How does a binder grip a surface where small hydrophobic patches lie among asparagines, a threonine and exposed backbone? Covering the patches is favorable, but each polar group buried along the way loses its water and needs a new partner. A nanobody faces this problem on the auto-transporter adhesin head GIN domain-containing protein from Flavobacterium.

The target sequence is: MKLKILLLFLFISITARSQETMTFKAKNYKATSVWNFITPNYALTNEVKVQIAKTENGGILKLSAATTNTNFILSGTVYVYLSDNSFISCTDKGIFENSQNTLNSYFVFTAAEMTKLKQSNIASIRFNIKGTSNDFSSQTGNFTAINKQSNFTMTHTNSKNTFDTVKEISSLYL

The starting nanobody is: QVQLVESGGGLVQAGGSLRLSCAASGSTDDILSRGWYRQAPGKQRELVAAIVVGGIIDYADSVKGRFTLSRDNAKNTVYLQMNSLKPEDTAVYYCNVFTDRRYWGQGTQVTVSS

Modelled complex:
Amino acid sequence: MKLKILLLFLFISITARSQETMTFKAKNYKATSVWNFITPNYALTNEVKVQIAKTENGGILKLSAATTNTNFILSGTVYVYLSDNSFISCTDKGIFENSQNTLNSYFVFTAAEMTKLKQSNIASIRFNIKGTSNDFSSQTGNFTAINKQSNFTMTHTNSKNTFDTVKEISSLYL
Amino acid sequence: QVQLVESGGGLVQAGGSLRLSCAASGSTDDILSRGWYRQAPGKQRELVAAIVVGGIIDYADSVKGRFTLSRDNAKNTVYLQMNSLKPEDTAVYYCNVFTDRRYWGQGTQVTVSS
Repeated sequence: MKLKILLLFLFISITARSQETMTFKAKNYKATSVWNFITPNYALTNEVKVQIAKTENGGILKLSAATTNTNFILSGTVYVYLSDNSFISCTDKGIFENSQNTLNSYFVFTAAEMTKLKQSNIASIRFNIKGTSNDFSSQTGNFTAINKQSNFTMTHTNSKNTFDTVKEISSLYL
Repeated sequence: QVQLVESGGGLVQAGGSLRLSCAASGSTDDILSRGWYRQAPGKQRELVAAIVVGGIIDYADSVKGRFTLSRDNAKNTVYLQMNSLKPEDTAVYYCNVFTDRRYWGQGTQVTVSS
């Protein structure tokens, strides 16, 4: 009996998974994995990192883009397009933290918007990077991040696979 | 594979207009983005305008309000309407398609004289 209970306990322990978290305003929240969405016209990397966290009254969207100029700001209204042809409009509240070579900006979802995100996959996200005047940059303007995965090797991008954002967002509520 | 044929470049006076066309052929089912880049001498190739899958159009800030990207899906063609042209718009304009890789047209010269 004790040995069978020990084996069952070890078996349960082996299947345990670590939970991703996001720190926002000095608090830690349960979060999805970080999704690298293909962003065809963001020429520096062709990708933007997307992560969503659950808060007590809704959720947080974190967008991260590699940059050569941390004076650029990922700002303005963000549009999250869903596979059911609806969208969520996220107002820019000026919450960002740019660091070495990375733009990071944070947007808020209501509880009703998180419910929509549990029901339909994210298809794409439209965002803006505001630059400084007069200089050309392939890193400023409007961009669209597409829910498509890429290979580790950059010789052949596999654009057919998508992230299951419904599954990961729903898992935040278990 | 994708093949791209560009047309419509040329010489125009400042304040004038041009319309560029790019027809795509081949394996076009997997296109994630299509549109136009440009390159002036001694500068990097920069995005001008592109349609991303789902119909969203991305514009460079420098052309927003002056340039309009449109498409004709039956002809598998995108158009760049360029209005209020400035000398700084002088460049070689490249049609671009992104699938699992990036395809380029041969380029068409646009020259805007003062």

All structures and binding changes here are computed, not measured. Numbering is sequential along each chain and follows no antibody scheme. Each variant is built on, and compared with, the working design, meaning the best so far.

How does the I57V/D58Y variant fare against the starting design? It is predicted to fare far worse. In the binder's CDR2, I57 makes a backbone hydrogen bond to target R126, while D58 rests against target N142 and F143 and hydrogen-bonds to both the backbone and side chain of T144. The variant has no reliable placement. A bulky tyrosine may disrupt that polar network, though either substitution could be responsible.

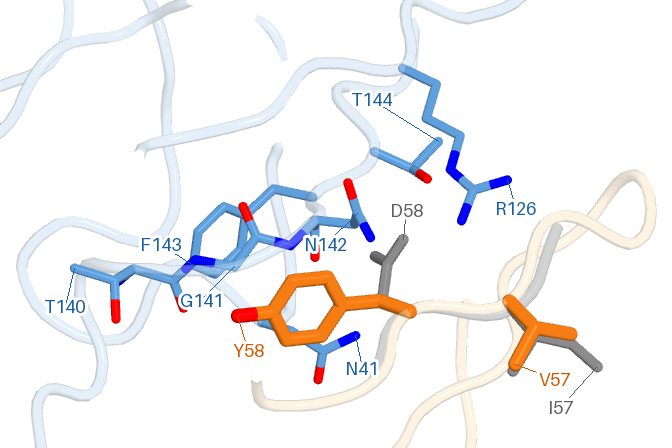
I57V/D58Y is laid onto the earlier pose near target R126 and T144, with old side chains gray, new ones orange and target residues blue. Only one of the repeated predictions is pictured each time, with dashes for its possible hydrogen bonds; the text goes by what most predictions agree on, which may be fewer bonds.

Does the L32E/S33T variant lose affinity? Yes, a large loss is predicted. In CDR1, L32 lies against target I38 and K148, and S33 touches target P40 and hydrogen-bonds to N41. With no dependable pose for the variant, a charge beside I38 and an added methyl beside P40 are both possible causes.

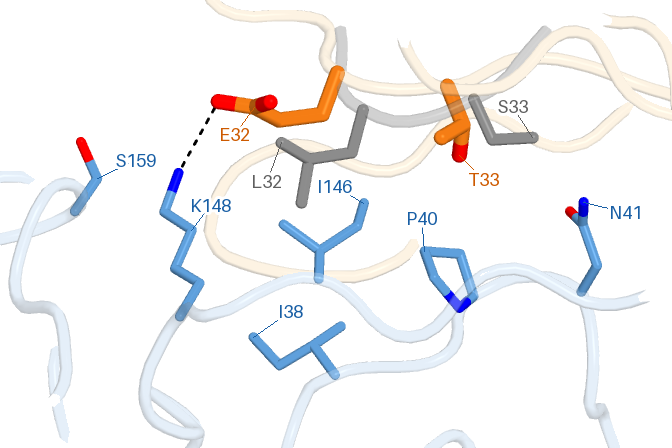
L32E/S33T is shown with target I38, P40, N41 and K148.

Is the F98Y/R102V variant's predicted binding stronger or weaker? Weaker. In CDR3, tyrosine keeps the contact that F98 makes with target P40 and also reaches I38 and N46. Valine, however, cannot replace the hydrogen bond from binder R102 to the P40 backbone, a loss that may outweigh the extra packing.

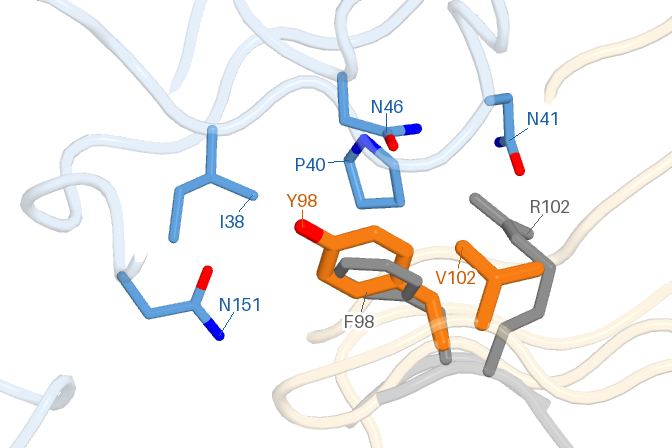
F98Y/R102V is shown with target I38, P40 and N46.

How does the D58T variant compare with the working design? It fares far worse in the prediction, and cannot be placed with confidence. This substitution isolates binder position 58. Threonine is polar, but its neutral, branched side chain probably cannot reproduce the carboxylate's bonds to target T144.

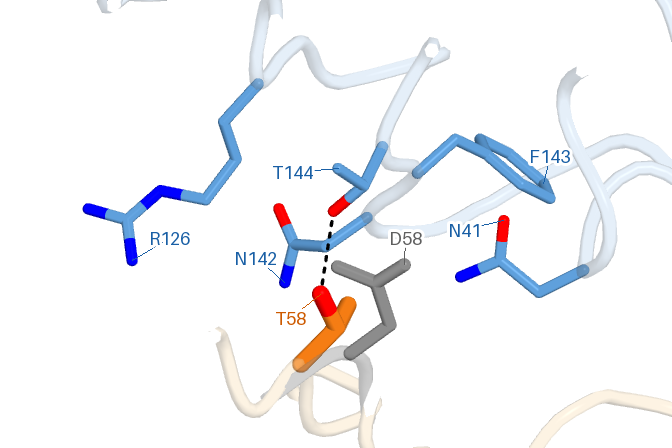
D58T is shown with target N142, F143 and T144.

Does the F98R/T99I variant give up affinity? Yes, predicted affinity falls. Arginine trades the ring's packing against target P40 for a hydrogen bond to N46, and binder position 99 makes no lasting contact before or after. Binder D58 also gains a bond to target N41, so extra hydrogen bonds do not guarantee improvement.

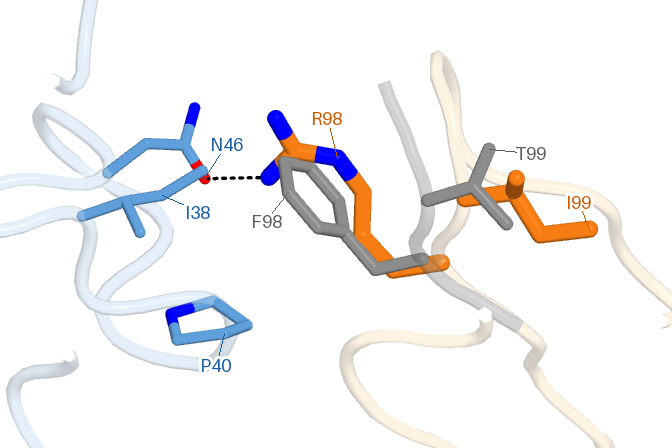
F98R/T99I is shown with target I38, P40 and N46.

Which word suits the S33Q variant's modelled binding, stronger or weaker? Neither; it is about equal. Glutamine preserves serine's contact with target P40 and its bond to N41. The pose shifts, however: binder I57 loses its bond to target R126, and binder D58 moves off target N142 and F143. The working design keeps serine.

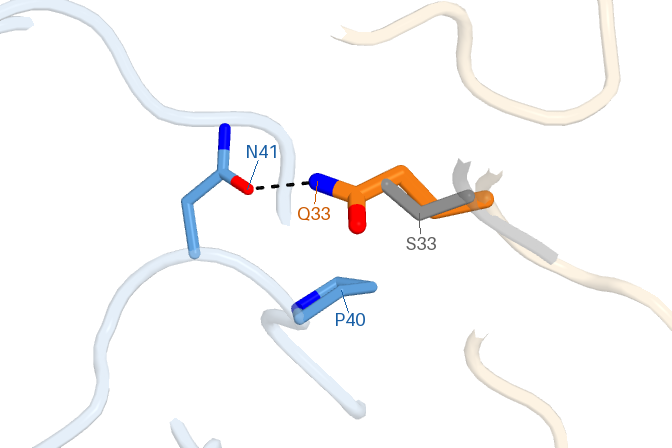
S33Q is shown with target P40 and N41.

How does the D100E variant fare? About equally, by the prediction. Neither acid at this CDR3 position holds a contact with the target, so the extra length probably has little to act on. It is not carried forward.

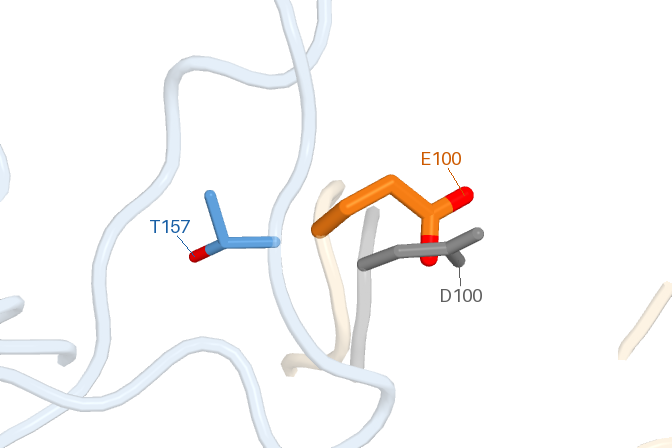
D100E is shown with target T157.

Does the S33M variant lose affinity? No, predicted affinity is roughly preserved. Methionine lies against target P40 and N41 without serine's hydrogen bond. Binder Y37 also loses its bond to N41, and binder I56 leaves target Y81. New packing may compensate, as binder L32 reaches P40 and Y37 meets target A43 and S138. Serine stays.

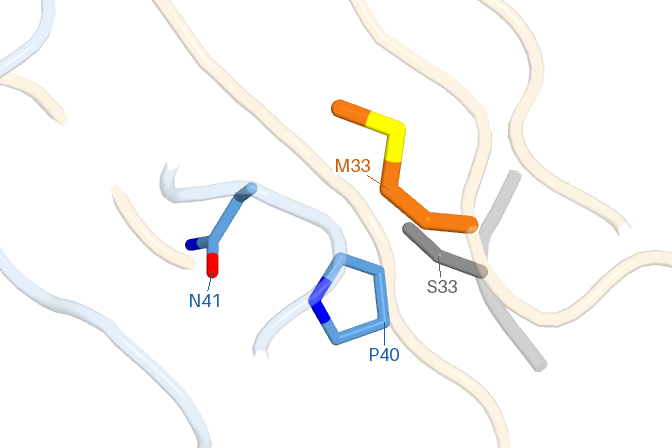
S33M is shown with target P40 and N41.

Is the D58G/T99I variant expected to bind more strongly or more weakly? Much more weakly, with no convincing pose. Glycine removes the side chain that bonds to target T144. Since binder T99 has no stable contact to lose, D58G is the likelier cause.

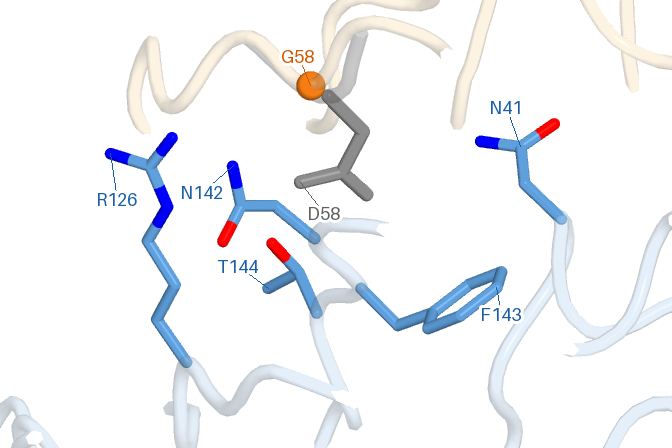
D58G is laid onto the earlier pose near target N142, F143 and T144.

How does the S33N variant fare against the target? It is predicted to fare far worse, and its placement is uncertain. Serine, glutamine and methionine all fit beside target P40 and N41, so neither size nor polarity alone accounts for this. The contacts leave it unexplained.

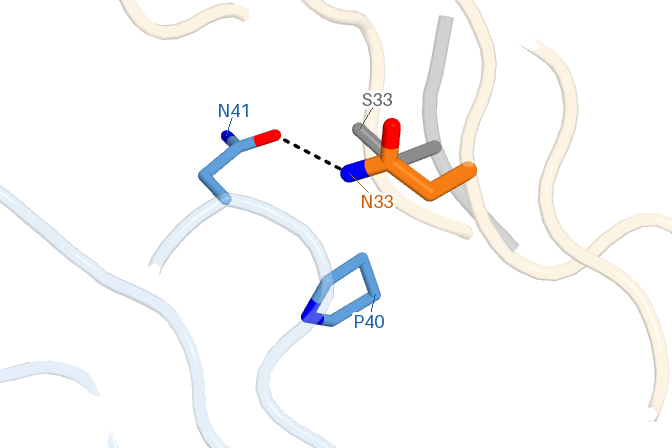
S33N is shown with target P40 and N41.

Does the V53M/D58R variant lose affinity? Yes, the computed loss is large, and no trustworthy pose emerges. Methionine lengthens a CDR2 side chain that touches target I146, while arginine puts a long, positive group where aspartate bonds to target T144. The earlier variants cast suspicion on D58R, without clearing V53M.

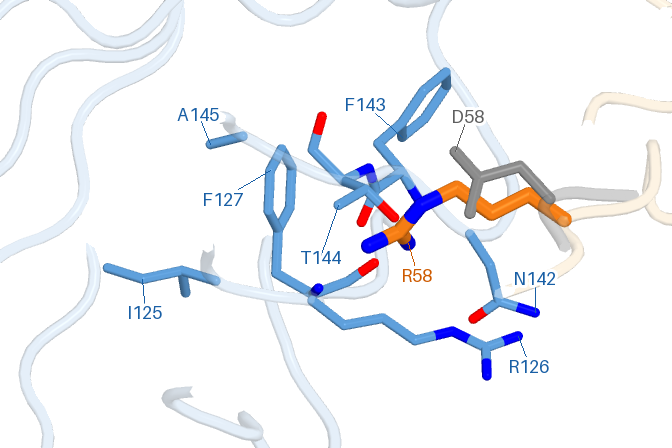
D58R is laid onto the earlier pose near target R126, F143 and T144.

Is the I56N/F98I variant's predicted binding stronger or weaker? Much stronger. In CDR2, asparagine keeps isoleucine's contact with target Y81 but drops the one with R126. In CDR3, I98 takes over the ring's packing against target P40, and elsewhere binder D58 gains a hydrogen bond to target N41. A more polar residue at 56 or a smaller hydrophobe at 98 may let the binder settle better, but their shares cannot be separated. Both enter the working design.

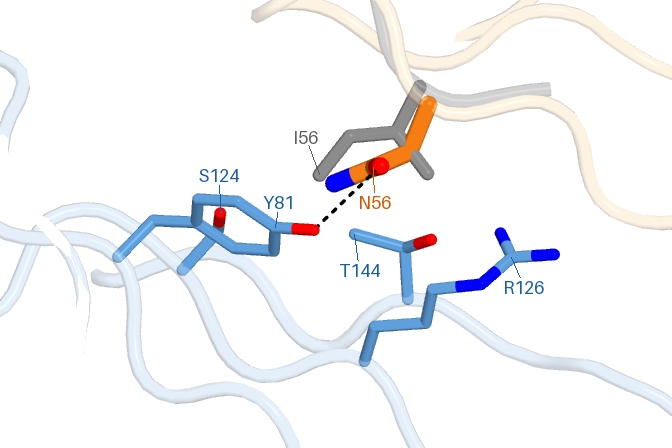
I56N is shown with target Y81, R126 and T144.

How does the T99Q variant compare with this new working design? It is predicted to fare about equally. Threonine and glutamine both only graze target F152, and binder E46 loses its contact with target F136 at little apparent cost. Threonine is retained.

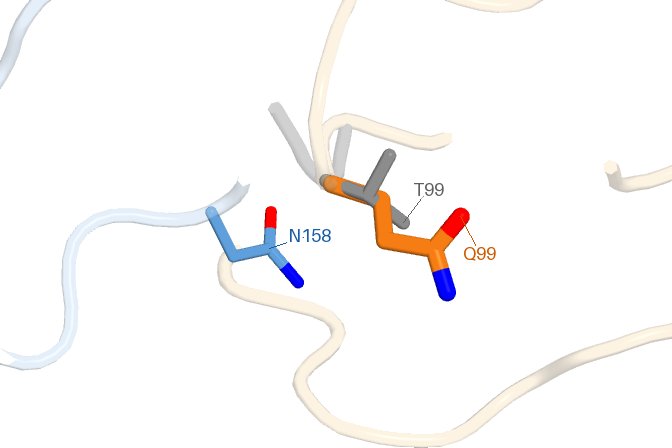
T99Q is shown with target N158.

Does the V52F variant lose affinity? Yes, predicted affinity drops sharply. Binder V52 nestles against target T144 and I146, whereas the variant finds no reliable pose. The ring is probably too large for a space right beside the target strand.

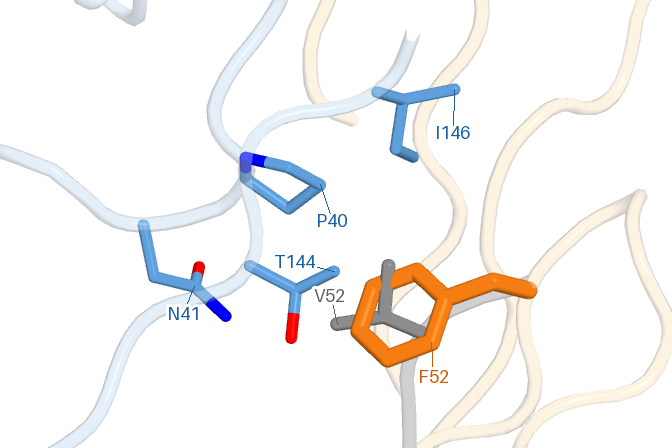
V52F is shown with target T144 and I146.

Which word fits the Y59S variant's computed binding, stronger or weaker? Stronger. This CDR2 position already pairs its backbone with that of target N142, and serine adds another hydrogen bond to the same residue. Binder D58 also gains packing against target T144, and framework D61 gains a bond to target N128. A hydroxyl held close to the backbone seems better placed here than tyrosine's distant one. Y59S joins the working design.

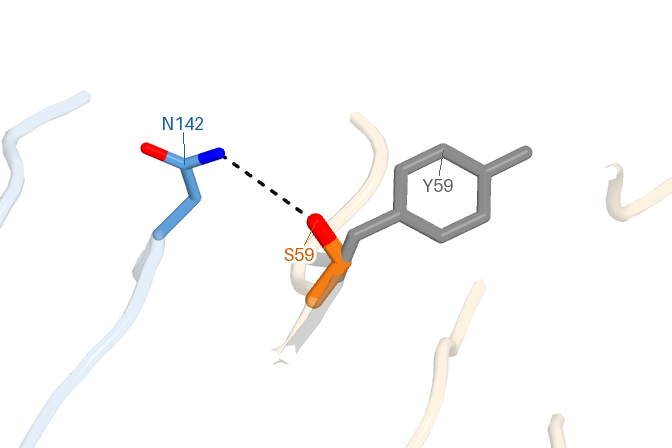
Y59S is shown with target N142.

How does the D58N/S59Y variant fare? Far worse in the prediction, with no dependable placement. Restoring tyrosine removes the serine that bonds to target N142, but the earlier design binds in the model with that tyrosine, which points to D58N. Asparagine matches aspartate in size, yet lacks its charge and swaps an acceptor for a donor, probably upsetting the bonds to target N41 and T144.

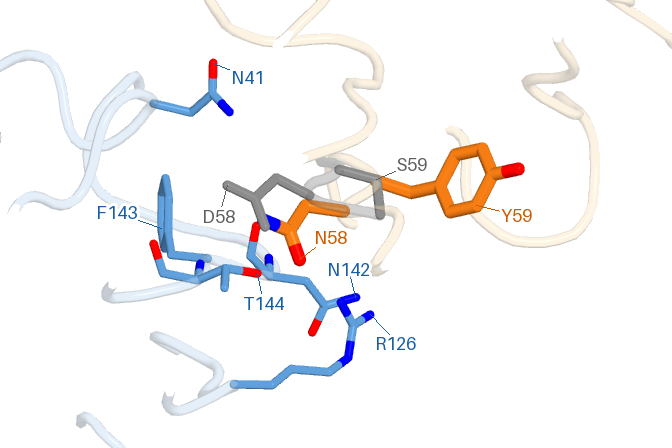
D58N/S59Y is laid onto the earlier pose near target N41, N142 and T144.

The best design overall carries I56N/Y59S/F98I. Its interface is modelled with confidence, and it is predicted to bind far better than the start.

Its sequence is: QVQLVESGGGLVQAGGSLRLSCAASGSTDDILSRGWYRQAPGKQRELVAAIVVGGNIDSADSVKGRFTLSRDNAKNTVYLQMNSLKPEDTAVYYCNVITDRRYWGQGTQVTVSS

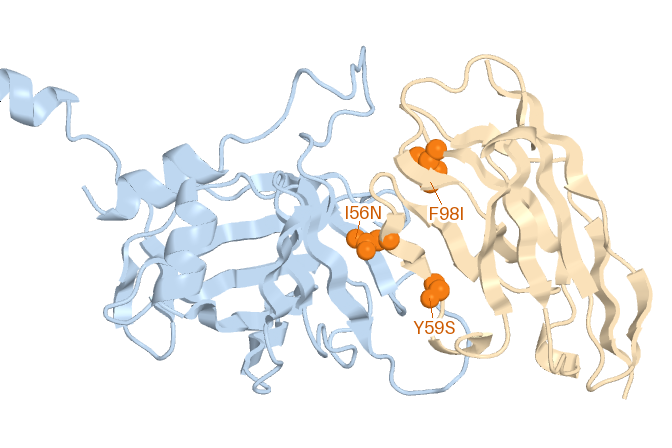
The final complex is shown with the target pale blue, the binder pale orange and the I56N/Y59S/F98I side chains as orange spheres.

What, then, does this target want? Above all, the predictions favor aspartate at binder position 58, bonded to target N41 and T144. On either side, the backbone of binder I57 bonds to target R126, and a small hydroxyl side chain at 59 suits target N142. They favor compact hydrophobes for the nonpolar patches: valines at 52 and 53 against target I146, and leucine at 32 and isoleucine at 98 against target P40. That isoleucine is favored together with asparagine at 56, beside target Y81. Arginine at 102 supplies a bond to the P40 backbone, and position 33 accepts serine, glutamine or methionine.

The predictions argue against replacing D58, even conservatively, and against phenylalanine at 52 or asparagine at 33. Adding charge at 32 or 98 and removing R102 also look unfavorable, though that evidence comes only from paired substitutions.